Engineer: The site centers on a tyrosine near the target's C-terminus, flanked by two aspartates. The target is sepiapterin reductase, and the binder is a 74-residue minibinder.

Target sequence: MEPSTDGTPDASLGTVACVLTGASRGLGRSLALALAPRVRGPGSIFLLLARSEEALAGLAGELRALSPGLEVRWEASDLGTEEGLRRAERAARELPRGQERLLLVNNAGSVGDVSKYFIDFTDPANVNSYLAFNVTSPLCLTSAVLGAFPKSPGLHRVVVNISSLCALEPFKSFTLYCTGKAARDMMFRVLALEQPDVRVLNYAPGPLDTDMHQLVGTTCVDSDLRLTFQNRKNNGTLLDCKVSAEKCVNLLLDDTFQSGAHIDFYDL

Starting binder: MTKKEKRDSLLIQMAYITIKFNKKMRVVAERARAGADPDEVRAHRDAVIAQFIKNMTELQAEMAEVLASPDDDD

A model of the two together, with the target as the first chain:
Amino acid sequence: MEPSTDGTPDASLGTVACVLTGASRGLGRSLALALAPRVRGPGSIFLLLARSEEALAGLAGELRALSPGLEVRWEASDLGTEEGLRRAERAARELPRGQERLLLVNNAGSVGDVSKYFIDFTDPANVNSYLAFNVTSPLCLTSAVLGAFPKSPGLHRVVVNISSLCALEPFKSFTLYCTGKAARDMMFRVLALEQPDVRVLNYAPGPLDTDMHQLVGTTCVDSDLRLTFQNRKNNGTLLDCKVSAEKCVNLLLDDTFQSGAHIDFYDL
Amino acid sequence: MTKKEKRDSLLIQMAYITIKFNKKMRVVAERARAGADPDEVRAHRDAVIAQFIKNMTELQAEMAEVLASPDDDD
């Protein structure tokens, strides 16, 4: 196999218990694939959480091939429901212990209804359902995972929240998305303050997929370009998820970020 | 990806980093108004500008490569 370009060992994260939400596609899938060659397979375990059982099973096979000895489990559930969240929490509590590192990546999320402006959100049930998936689930899942892997000698605990520029800046038609991402950024800053032994990263992955397509459609400098992106149908990323995932994994390998920091792909 | 699609992607990335730059410069300005140490404020401003220049220079180099490539058929 090719040598490392920076001279470091390929499996420098050691043994990892990894819990990854939204794992079945997009950035979550890319993060899983970027992490697998960086863990010591024997003794490591990935728990993949998403709604698509078929996609999760396929990804599990890919991960095992990339990191021989890596145990991969998955739970197909809807984190936006109480039952789905409880299933995910139980799956995390059932993970074997003894790893050098716990890594939780809160990647599951949704952009919400971008066809609506603020004044068009009149149904509290729809708003509450959005917040249940995008805010309640990462809060409660993180609590359950950290409870299942309490502070102990030799255990390095890391929590990643997949953030966005929208956590920091308002954009037209992004009422729910900006609200959810801002709430997530703030609650994980609270975690970093309360638990100084837990390393917390708010990672904004850059202009990926539909989120950035809509962002350009509301803020861009050219009307023809804005209309072009508003009319696009495919969900291809403007920035490759693999490239952004690799940057995120490098942050975890370097482990020099300030806990609770918001770091954007373009800060690196 | 077509040449047009590649160009549009780079324009979106340039817009993204411009938005980030403007936000960070507002933070620098707010620190100055709040009475932060002038030397620290200037160092912060210079760092924000340097990162923006780095990112924009890289995207402009990629745009030059795209513009030099053969046109797609209409």

Analyst: That tyrosine is the target's Y266, between D264 and D267. The binder's first helix lies across the site, and its second meets the target's tail. Every structure and outcome here is a model's prediction, untested by experiment.

Engineer: The first round pairs Y16E and I17F in the first helix. Is that a better binder than the starting design?

Analyst: No, it is predicted to be far poorer. The binder's Y16 packs against the target's L165, G206, P207, M212, D264 and Y266 and hydrogen-bonds to D264, while I17 rests on Y266. The variant has no reliable placement, and this round cannot separate the two mutations.

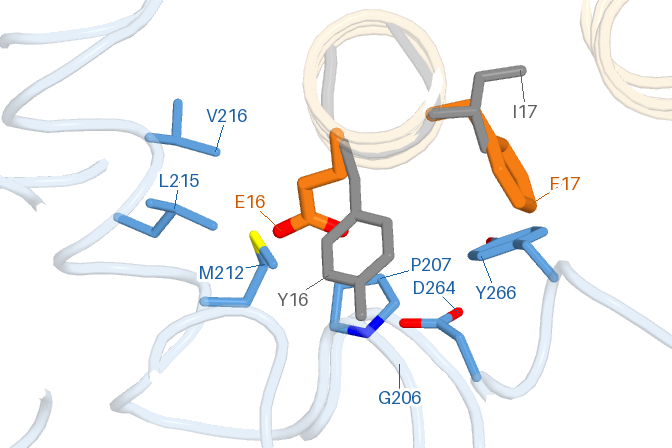
Y16E and I17F laid onto the earlier pose near the target's P207, D264 and Y266, with old side chains gray, new ones orange and target residues blue. Here and below, any dashes link polar atoms that lie close in one sampled model; the text counts only contacts that most of the models share.

Engineer: Does binding survive K23Y intact?

Analyst: Yes, and the prediction improves, making this the current lead. Like the lysine, Y23 packs on the target's L168 and E169, and its ring probably covers them better. Elsewhere, the binder's I19 gains contact with E169, while its S9 loses a hydrogen bond to the target's L238 backbone and its L11 leaves the target's L225.

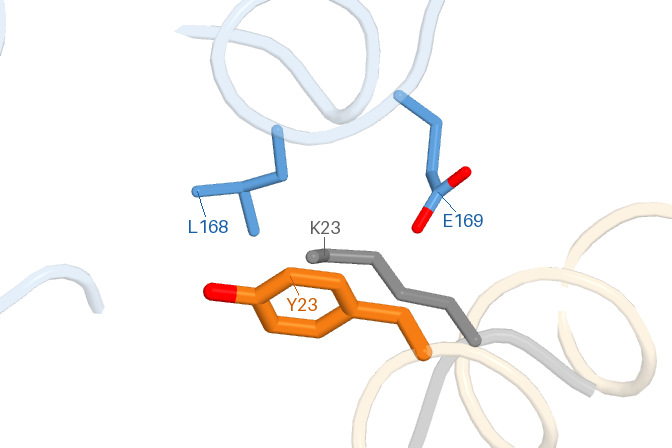
K23Y beside the target's L168 and E169.

Engineer: Does the binder hold the target better with R26E?

Analyst: No, predicted binding is worse. The binder's R26 forms a salt bridge with the target's E169, whereas glutamate makes no lasting contact. The binder's E5 picks up the target's R232, but losing the charge pair seems to matter more.

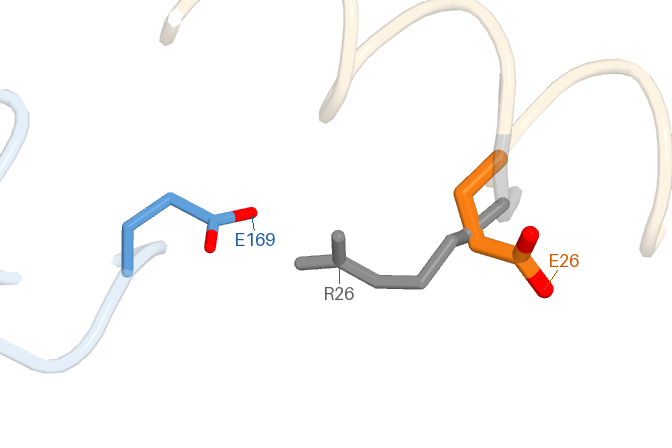
R26E near the target's E169.

Engineer: Is I19V worth synthesizing for tighter binding?

Analyst: Probably not; predicted binding looks unchanged. Valine is one carbon smaller but still reaches the target's L165, E169 and F171, so either branched hydrophobic residue seems adequate. The lead keeps I19.

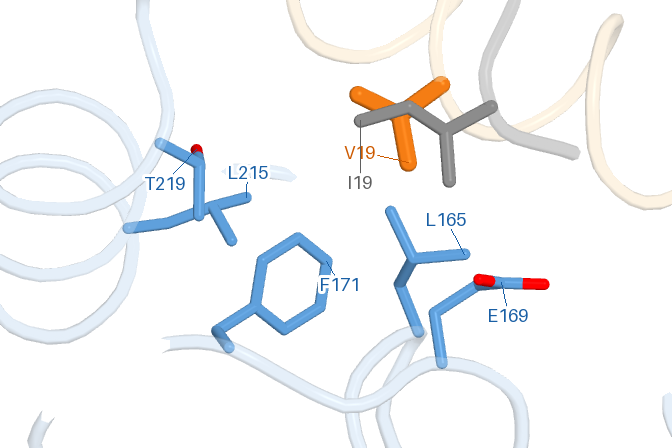
I19V among the target's L165, E169 and F171.

Engineer: Would Y16I make the binder better?

Analyst: Probably not; it looks far worse in the model, with no dependable pose. Isoleucine lacks both the ring that spreads over the target's L165, G206 and P207 and the hydroxyl that bonds to D264. Hydrophobicity alone is apparently insufficient.

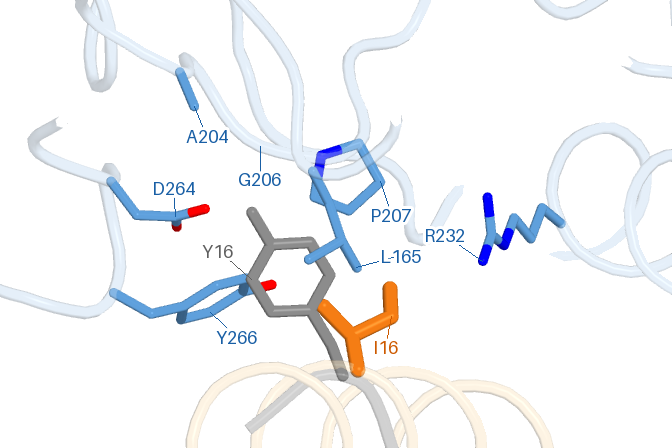
Y16I beside the target's L165, P207, D264 and Y266.

Engineer: Is the K20S version better than the current lead?

Analyst: No, they are predicted to be on par. The binder's K20 packs on the target's L165 and D264 and forms a salt bridge with D267, while serine only grazes L165. Those lysine contacts seem to add little, but the lead stays as it is.

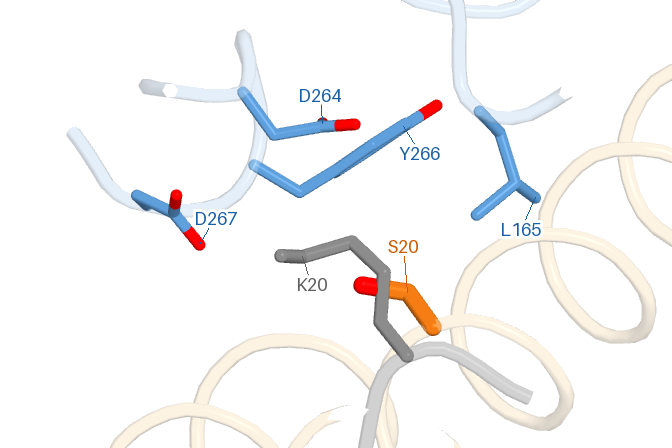
K20S near the target's L165, D264 and D267.

Engineer: Does binding hold up with R26A?

Analyst: No, it is predicted to weaken. Alanine loses the salt bridge to the target's E169 without adding a negative charge. Since glutamate also fares worse, the arginine's own attraction probably matters, beyond any repulsion.

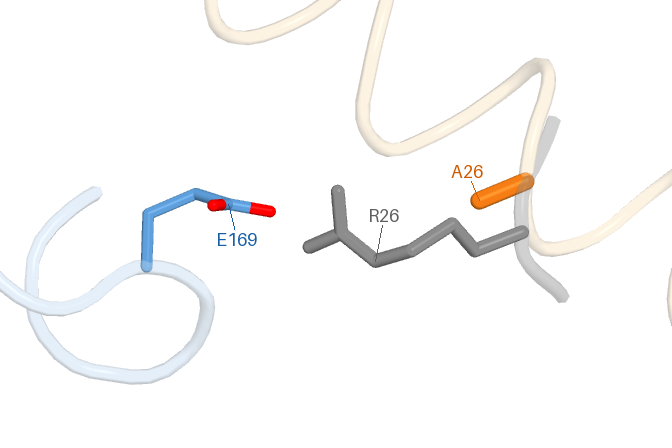
R26A near the target's E169.

Engineer: Does the binder do better with Y16E alone?

Analyst: No, far worse by prediction, and it finds no convincing position on the target. Glutamate gives up the ring's packing and would put a negative charge beside the target's D264. This mutation could account for the first round by itself, though that does not clear I17F.

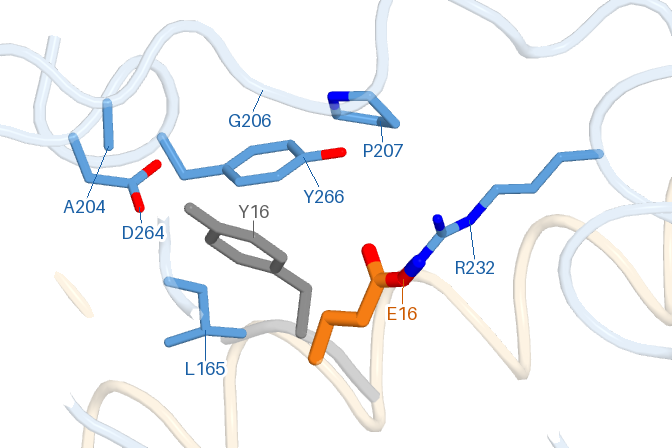
Y16E beside the target's L165, P207, D264 and Y266.

Engineer: Is Y16R with R26F worth making?

Analyst: No, it is expected to bind far worse. The pair removes the tyrosine's packing and hydrogen bond along with the salt bridge to the target's E169, and the pose is uncertain. Both positions are sensitive individually, so the loss cannot be apportioned.

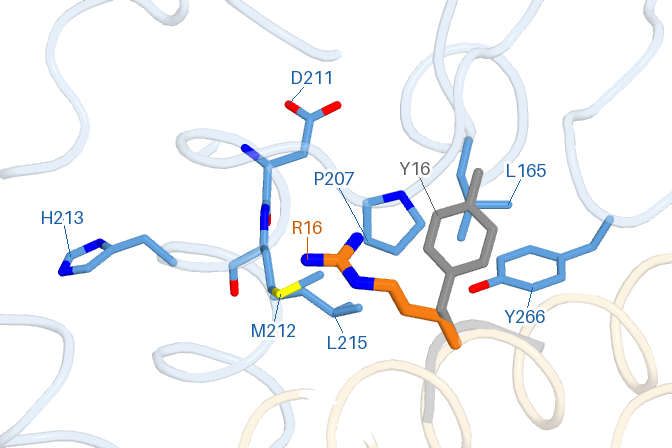
Y16R laid onto the earlier pose near the target's L165, P207, M212 and Y266.

Engineer: Would K20A improve the binder?

Analyst: Probably not; the prediction is about the same. Like serine, alanine just brushes the target's L165 and drops the D267 salt bridge, while the binder's E5 gains contact with the target's R232. Lysine again looks dispensable, though the lead retains it.

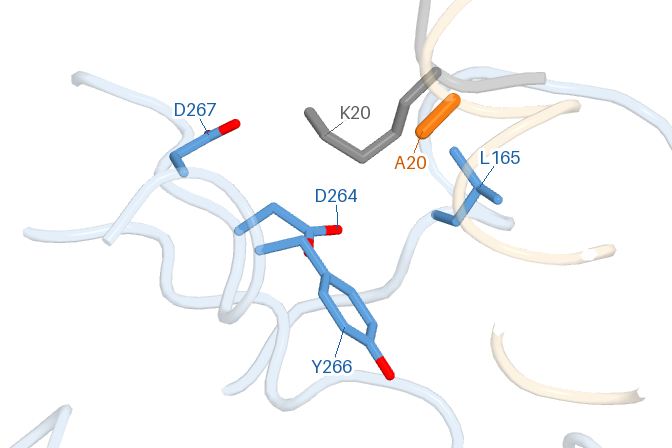
K20A near the target's L165, D264 and D267.

Engineer: Does I19M with Y23H beat the current lead?

Analyst: No, it is a poorer binder in the model. M19 keeps the target's F171 but loses L165 and E169. H23 still packs on L168 and E169 and even adds a hydrogen bond to E169. Thinner packing at position 19 may be responsible, but so may the smaller ring at 23.

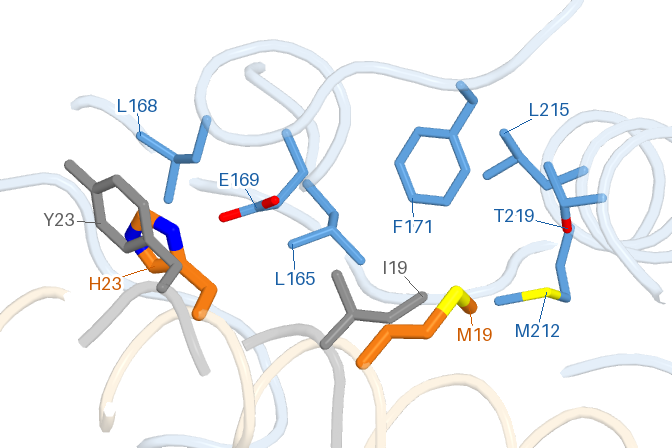
I19M and Y23H near the target's L165, L168, E169 and F171.

Engineer: Does binding survive K24R together with Q51H?

Analyst: No, it is predicted to weaken sharply. R24 preserves the lysine's salt bridge to the target's D267. In the second helix, Q51 hydrogen-bonds to the target's Y266 backbone and packs on D267, and histidine does neither. That makes Q51H the likelier cause, though neither mutation appears alone.

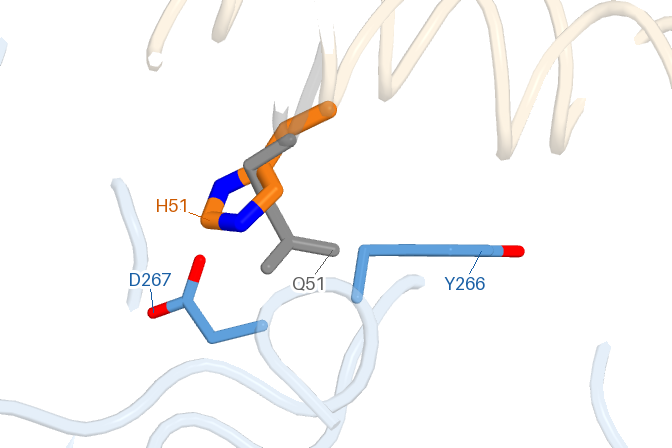
Q51H beside the target's Y266 and D267.

Engineer: Is binding better with I17F on its own?

Analyst: No, the computed result is far worse, with no trustworthy pose. The binder's I17 packs against the target's Y266, and a bulkier, rigid ring may not fit there. So each mutation from the first round is damaging alone.

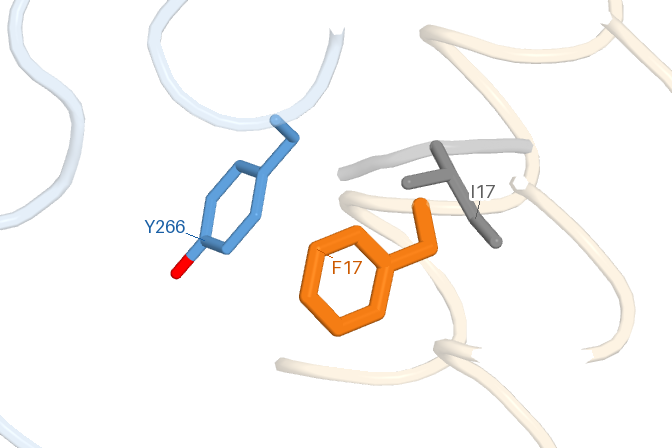
I17F beside the target's Y266.

Engineer: Is I12K with Y23N worth synthesizing?

Analyst: No, it probably binds far worse. The binder's I12 sits among the target's hydrophobic M212, V216, F229 and L238; lysine keeps only V216 and adds H213. N23 hydrogen-bonds to the target's E169 but loses L168. Both give up hydrophobic packing, and either could drive the drop.

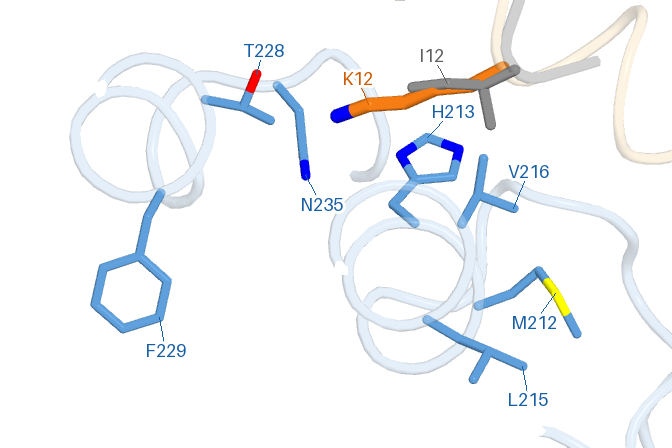
I12K near the target's M212, H213, V216 and F229.

Engineer: Would K6Q with K20Y make the binder better?

Analyst: Probably, yes; predicted binding improves, and this becomes the current lead. Y20 keeps the target's L165 and D264, adds packing on L168 and D267, and replaces the D267 salt bridge with a hydrogen bond. The ring plausibly supplies coverage that lysine, serine and alanine lack. Position 6 makes no consistent target contact before or after, so K20Y is the likelier contributor, though it is not isolated.

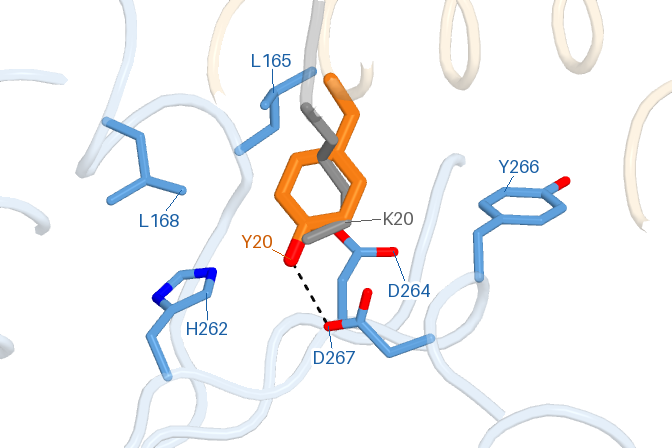
K20Y among the target's L165, L168, D264 and D267.

Engineer: Which design comes out best overall?

Analyst: The one carrying K6Q, K20Y and K23Y. It is predicted to bind far better than the start, with a confidently modelled interface.

Final binder: MTKKEQRDSLLIQMAYITIYFNYKMRVVAERARAGADPDEVRAHRDAVIAQFIKNMTELQAEMAEVLASPDDDD

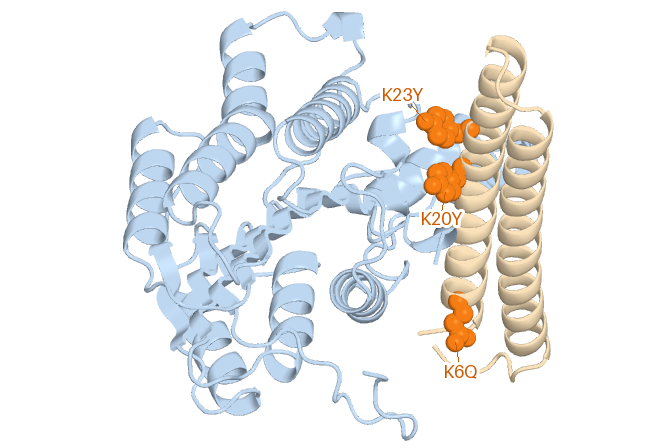
The final complex, with the target pale blue, the binder pale orange and side chains that differ from the start as orange spheres.

Engineer: What does this target want from a binder?

Analyst: The predictions favor tyrosine at binder position 16, packing around the target's P207 and bonding to D264, with isoleucine at 17 against the target's Y266. They favor tyrosine at 23 over the target's L168 and E169, arginine at 26 for E169, and isoleucine or valine at 19. On evidence from paired mutations, they also favor tyrosine at 20, a hydrophobic residue at 12 and glutamine at 51 for the Y266 backbone. Small residues at 20 are tolerated but gain nothing over lysine. The models argue against replacing Y16, putting phenylalanine at 17 or removing the positive charge at 26, and, less certainly, against a charge at 12 or histidine at 51.